# Shaping a nanobody against a nucleoid-associated protein

The target is the nucleoid-associated protein A9Q86_08975 from Flavobacteriales, or possibly one domain of it. The site combines a helical face with a neighbouring strand and loop.

Target sequence: MFGDMMGMMGKLKETQKKVEATKERLHNVLIDMNSHDEKVKVTITANRTLKSITIDDELLQDKDMLEDYLILTINKAIARATTVHETEVSAVAKEGMPNIPGMDMFK

Starting nanobody, 123 residues: QVQLVESGGGLVQAGGSLRLSCAASGRLFSYLSMAWFRQAPGKEREFVAAVSSSGSTNYADSVKGRFTISRDNAKNTVFLQMNSLKPEDTAVYYCAADLFSDDGVDVDDYDYWGQGTQVTVSS

In silico complex, binder last:
Amino acid sequence: MFGDMMGMMGKLKETQKKVEATKERLHNVLIDMNSHDEKVKVTITANRTLKSITIDDELLQDKDMLEDYLILTINKAIARATTVHETEVSAVAKEGMPNIPGMDMFK
Amino acid sequence: QVQLVESGGGLVQAGGSLRLSCAASGRLFSYLSMAWFRQAPGKEREFVAAVSSSGSTNYADSVKGRFTISRDNAKNTVFLQMNSLKPEDTAVYYCAADLFSDDGVDVDDYDYWGQGTQVTVSS
């Protein structure tokens, strides 16, 4: 019992280090999201940090239209980045620690 | 951001015609790709027709030559004219919209959906 608890705690610590290393790497994973007409282009990291926004000058003529393009494009970029982040982090955590109930470190 | 409301469904005899309408809210309509999908009971939602933001059209093989999609950017409305209707066309018809895929034929290509309108074609 005591040795089993120490082994489990060691495995939890190792997996936590791998999860943190994965999150650090995800700062460099870039996701591009562009409207089909290319009037708005967004680049975001898999950790959901915006890197760039490019706006076609045509949209500068209509502030409300520009805001709508930006909202739709940025929200879709965030959704894609979230999927990538969760997939990568979950895979690493499950690889190291299958069948550990109540493990919230994935979040 | 984009709300879609379908109308024009109903009961029609085989060989008859119906015209579906989809009213879109918001100021993005002329920039959106618009599509019709349908879902029969117990089946997956399937592509029917699309019209791109530039006006290009695409049709599922099962409806080609019988159905016509069109859009009226002044009225923020897309239409589906359905001629030569068959019992197999019986389904709930959904209007869909997207800013990111201009020629999508997959359900997953579309982010915005209406509530659907029932079309029933009797023998």

Numbering runs sequentially along each chain rather than following an antibody scheme. All structures, and all verdicts on whether binding rises, falls or holds, come from computation rather than measurement.

The target's helical face presents D64, M65, D68, Y69, L72, T73 and K76, while M33, N34, S35 and H36 form the strand and loop. The nanobody initially meets the site with R27, L28 and Y31 of CDR1 and L99, F100, D102, D111 and Y112 of CDR3, plus framework Q1. Each step makes substitutions in the nanobody and is compared with the parent sequence, meaning the best design so far.

## CDR3 and CDR1 along the helical face

Q: What does F100→I do in CDR3?

A: Predicted binding is reduced. F100 spans the target's strand and helix, touching M33, N34, S35, L72, T73 and K76. The variant has no reliable pose, but a compact, branched isoleucine probably cannot cover the same area as a flat ring.

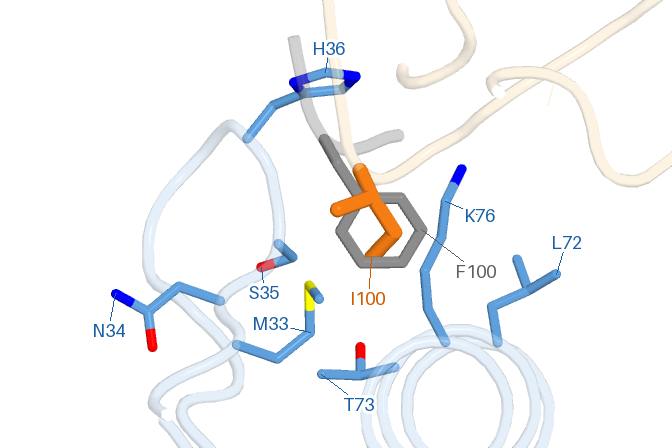
F100→I near target M33, L72 and K76, with the old side chain gray, the new one orange and target residues blue. Only one of the repeated predictions is pictured each time, with dashes for its possible hydrogen bonds; the text counts only contacts that most of the models share.

Q: How does the CDR1 pair L28→F/Y31→T fare?

A: Predicted binding is essentially unchanged, and the parent sequence stays. L28 rests against target M65, D68, Y69 and L72. Y31 touches target M65 and Y69 and makes a backbone hydrogen bond with H36. The variant cannot be placed with confidence, so contacts do not explain the tie.

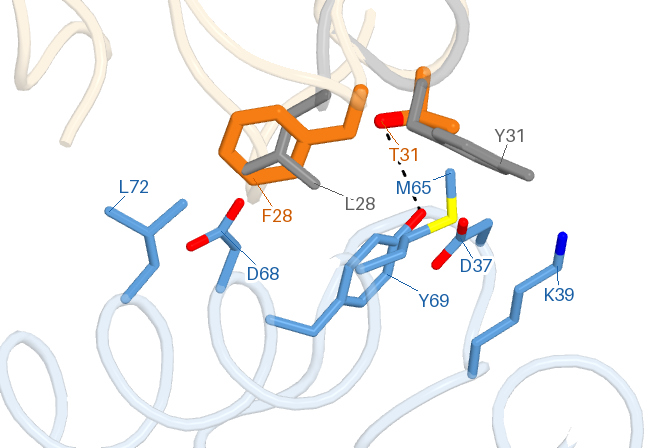
L28→F/Y31→T beside target M65, D68, Y69 and L72.

Q: What happens with F100→Y, which adds a hydroxyl to the ring?

A: The modelled interaction gets weaker, and no dependable pose emerges. The space between the target's strand and helix may lack room for the hydroxyl, or a partner to compensate for the water it would shed.

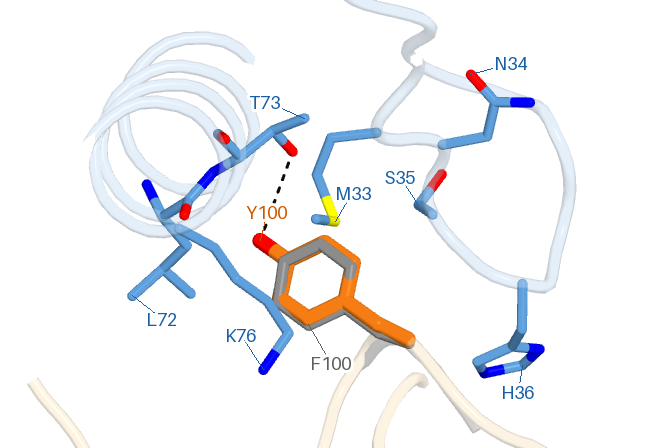
F100→Y among target M33, N34, S35, L72 and T73.

Q: What about L99→A, next door in CDR3?

A: It is expected to reduce affinity. L99 lies against target S35, Y69 and L72, and its backbone hydrogen-bonds to the backbone of H36. The variant's pose is uncertain. Alanine could still make that bond, so the missing nonpolar bulk is the likelier cause.

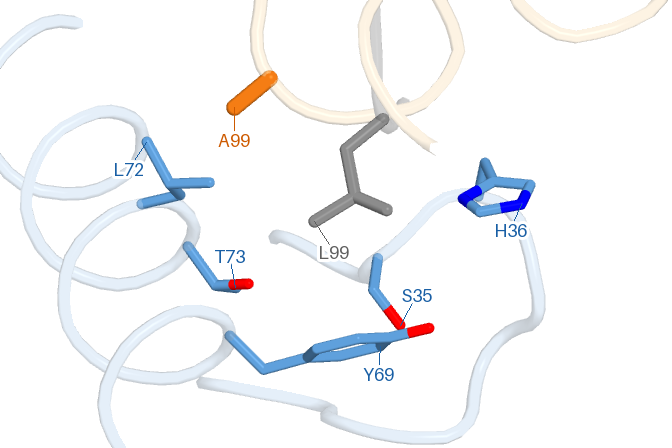
L99→A near target S35, H36, Y69 and L72.

Q: Does L28→V, a shorter CDR1 side chain, make a difference?

A: Predicted binding stays about level. V28 keeps target D68 and Y69 but loses M65 and L72, while the nanobody's V2 picks up L72. Its R27 trades packing and a salt bridge with target D68 for a backbone hydrogen bond there and a salt bridge with D62. Gains and losses seem to cancel, and L28 stays.

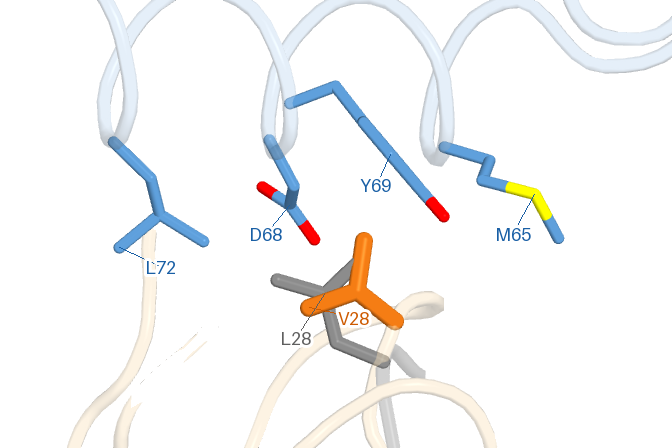
L28→V beside target M65, D68, Y69 and L72.

Q: How does F100→S affect the design?

A: The modelled interaction weakens, with no trustworthy pose. A small, polar serine would probably leave most of the surface under the ring uncovered. The starting design remains the parent sequence.

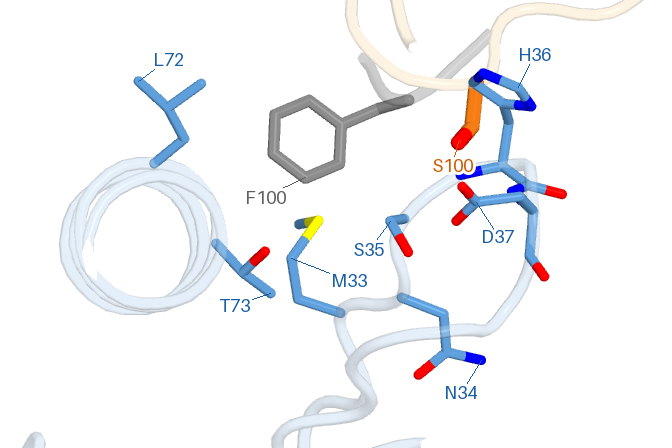
F100→S, overlaid on the earlier design's pose, near target M33, S35, L72 and T73.

## CDR1 and the surface around target D68 and Y69

Q: What follows from L28→I/Y31→H?

A: Predicted binding is greatly improved, and this becomes the parent sequence. I28 holds target M65, D68 and Y69, leaving L72 to the nanobody's V2. H31 keeps the tyrosine's contacts and adds a hydrogen bond to target Y69. The nanobody's R27 leaves target M65 and D68 and forms a salt bridge with D62.

Similar shifts of V2 and R27 accompany L28→V without a predicted gain. The new histidine bond and the fit of isoleucine are therefore more plausible causes, though neither substitution is tested alone.

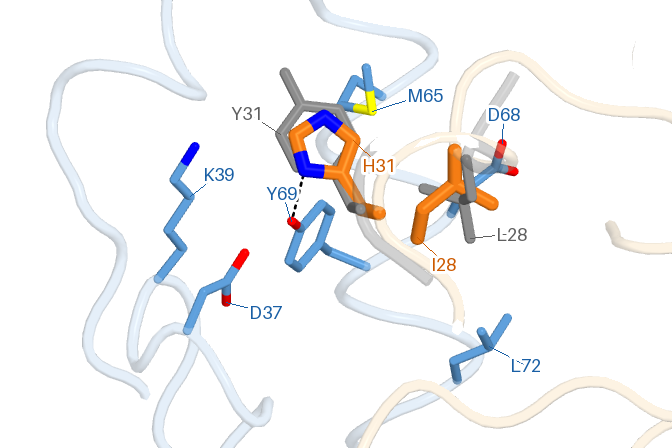
L28→I/Y31→H near target M65, D68, Y69 and L72.

Q: What is the effect of H31→Y/D111→G, one substitution each in CDR1 and CDR3?

A: The modelled interaction gets much weaker, and the pose becomes unreliable. Tyrosine presumably gives up the histidine's hydrogen bond to target Y69, while glycine cannot keep the salt bridge between D111 and target K76. Either loss could contribute.

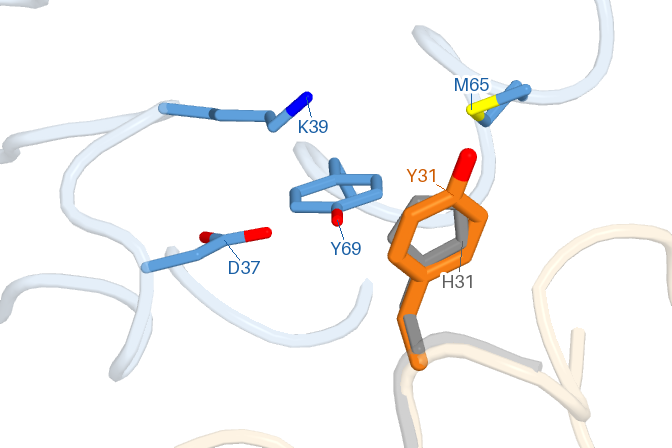
H31→Y beside target D37, K39, M65 and Y69.

Q: What does G26→R do in CDR1?

A: It is expected to enhance affinity and joins the parent sequence. G26 only grazes target D68, whereas arginine lies against it and forms a salt bridge. The nanobody's R27 also regains contact with target M65. The likely benefit is that both acidic target residues, D62 and D68, now have a positive partner.

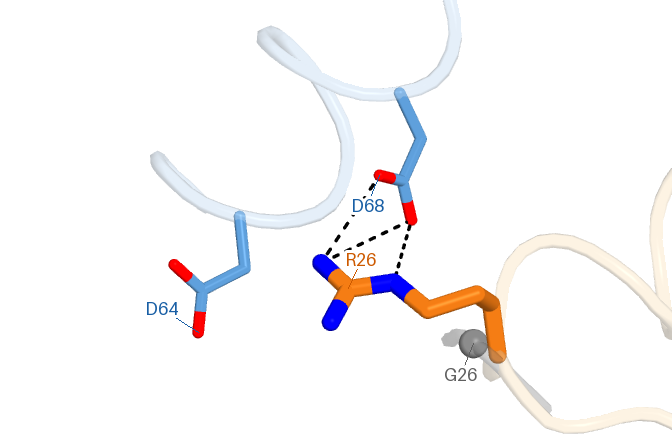
G26→R near target D64 and D68.

## The surface around target L72 and K76

Q: How does the design respond to L99→Q/F100→Y?

A: Predicted binding falls sharply, and no convincing pose is found. Both substitutions bring polar groups to the patch around target L72. F100→Y is unfavorable alone in an earlier parent sequence, so the share due to glutamine is unclear.

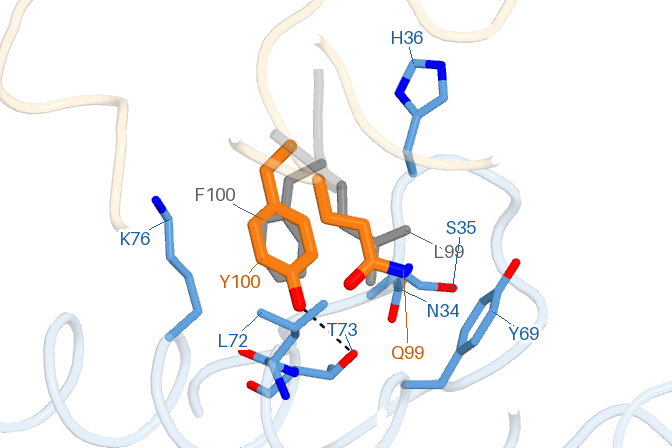
L99→Q/F100→Y among target S35, H36, Y69, L72 and K76.

Q: And I28→T/F100→L?

A: Predicted binding is greatly reduced. T28 still touches target D68 and Y69 and gains a hydrogen bond to D68, but loses M65. L100 retains target M33, T73 and K76 while losing N34, S35 and L72. The nanobody's D108 adds a backbone hydrogen bond with target K76. The new bonds apparently cannot make up for the packing lost at the two positions.

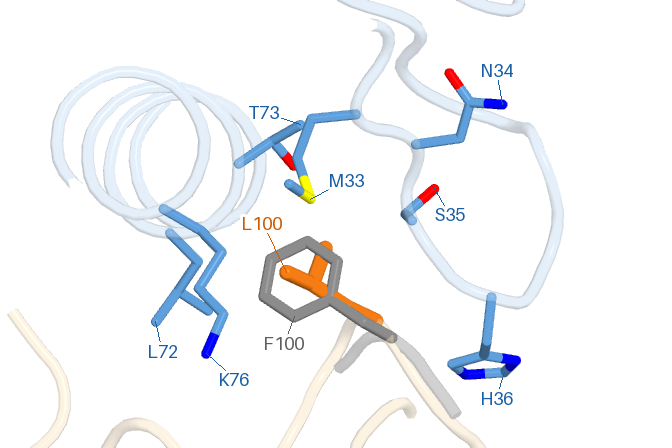
F100→L beside target M33, N34, S35, L72, T73 and K76.

Q: Where does L99→T lead?

A: The modelled interaction becomes far weaker. T99 keeps the backbone bond with target H36 and still touches L72, but no longer reaches S35 or Y69. The nanobody's I28 gains contact with target L72, evidently too little to compensate. Since the backbone bond survives, this suggests that leucine's longer nonpolar side chain matters in its own right.

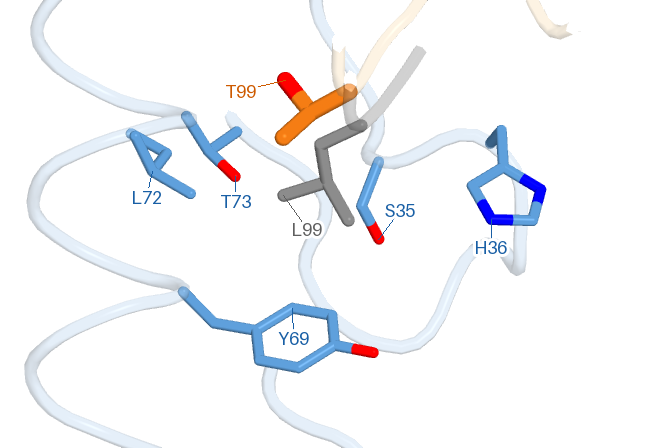
L99→T near target S35, H36, Y69 and L72.

Q: What comes of L32→R in CDR1 with D111→E in CDR3?

A: L32→R/D111→E is expected to reduce affinity greatly, and its pose is uncertain. L32 only brushes target L72, and arginine would put a bulky charge near that nonpolar spot. Glutamate keeps the charge of D111, but its extra length may suit target K76 less well. The two effects cannot be separated.

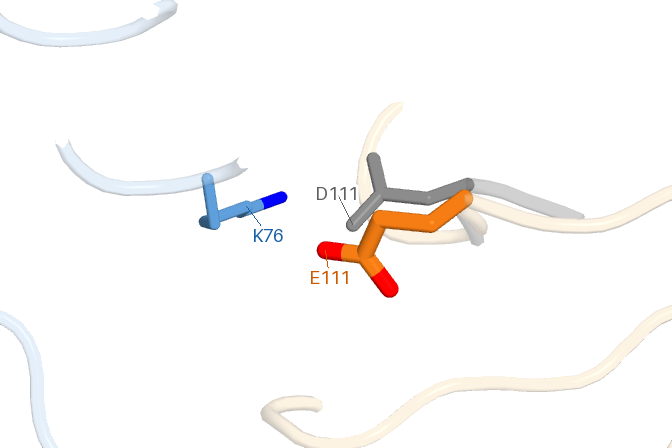
D111→E, overlaid on the earlier design's pose, with target K76.

## Other positions in the binding loops

Q: What does V105→R change in CDR3?

A: Predicted binding is about the same, so V105 stays. Neither side chain makes a lasting contact with the target, and the added charge probably has no partner within reach.

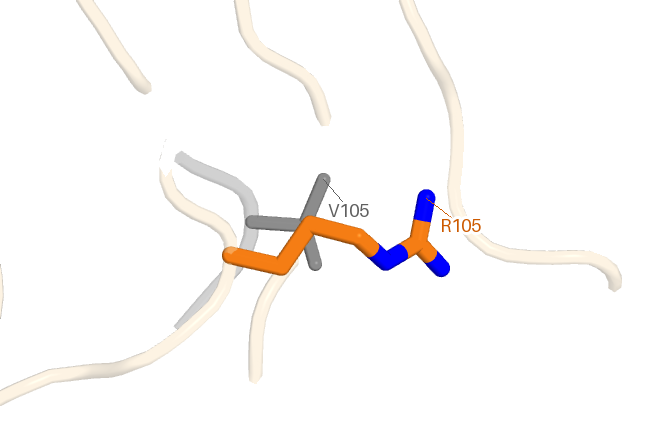
V105→R, with no target residue close enough to draw.

Q: How about D98→S/D103→G, also in CDR3?

A: Predicted binding is improved, and both substitutions enter the parent sequence. Neither position touches the target consistently before or after, so contacts do not explain the gain. Removing two acids might ease repulsion or alter the loop's shape. The neutral result of V105→R argues against net charge alone.

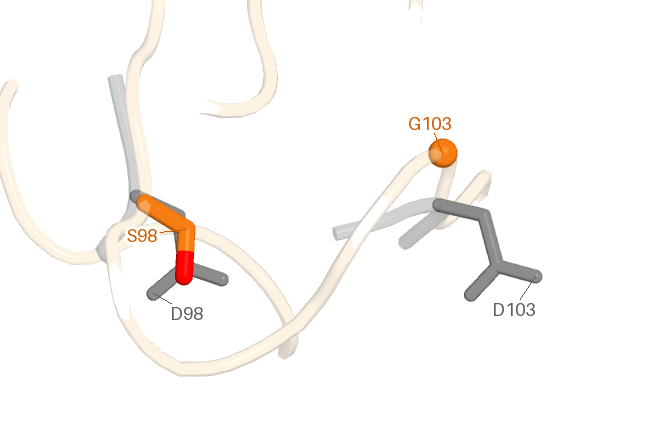
D98→S/D103→G, with no target residue close enough to draw.

Q: What is the result of L99→D?

A: The modelled interaction weakens greatly, leaving no credible pose. Aspartate is shorter than leucine and would place a charge against target Y69 and L72, where burying it is probably costly.

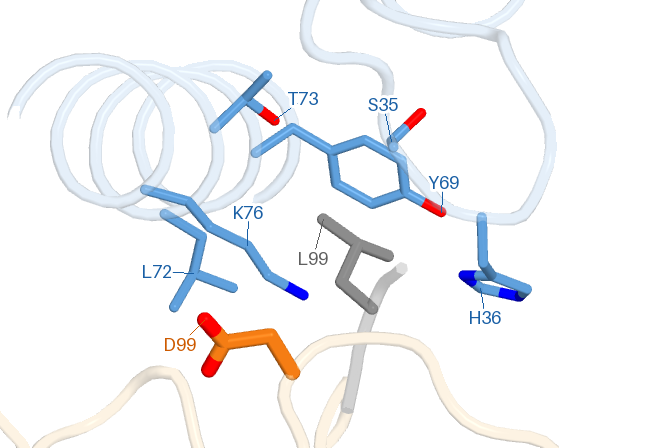
L99→D near target S35, H36, Y69 and L72.

Q: How does I28→F/S101→A, spanning CDR1 and CDR3, perform?

A: Predicted binding drops steeply. F28 keeps target M65 and D68 and reaches L72, but loses Y69, while the nanobody's R27 loses target M65. A101 gives up the serine's faint contact with target H36. The ring may disturb CDR1, but L28→F/Y31→T is neutral in the starting design, so the cause could lie in the altered surroundings or in S101→A.

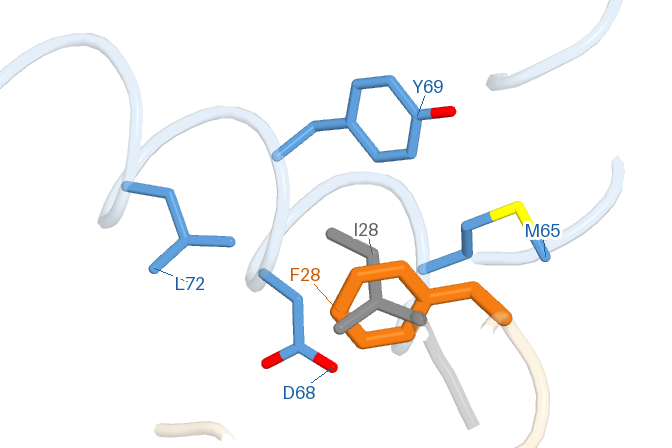
I28→F beside target M65, D68, Y69 and L72.

## What this target wants from a binder

The best design carries G26→R/L28→I/Y31→H/D98→S/D103→G. Its predicted binding is far stronger than that of the starting nanobody, and its interface is modelled with confidence.

Final sequence: QVQLVESGGGLVQAGGSLRLSCAASRRIFSHLSMAWFRQAPGKEREFVAAVSSSGSTNYADSVKGRFTISRDNAKNTVFLQMNSLKPEDTAVYYCAASLFSDGGVDVDDYDYWGQGTQVTVSS

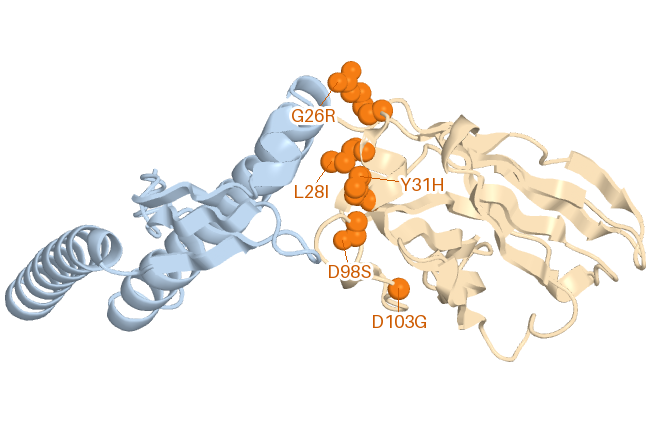
The final complex, with the target pale blue, the nanobody pale orange and side chains that differ from the start as orange spheres.

The predictions favor a nonpolar core in CDR3. Binder position 99 suits leucine, which reaches target S35, Y69 and L72 while its backbone pairs with H36. Binder position 100 suits phenylalanine, whose ring spans the strand and helix. Every replacement tried at either position, alone or paired, lowers predicted binding.

In CDR1, the predictions favor I28 and H31 together against target M65 and Y69, with the histidine hydrogen-bonding to Y69. Binder arginines at 26 and 27 complement target D68 and D62. Binder D111 pairs with target K76 and seems worth keeping, although it is only ever changed alongside another residue. Serine at binder position 98 and glycine at 103 are favored as a pair, for reasons that remain unclear.

The models chiefly warn against shrinking binder position 99 or making it polar, removing or hydroxylating the ring at 100, and trading close packing for extra hydrogen bonds.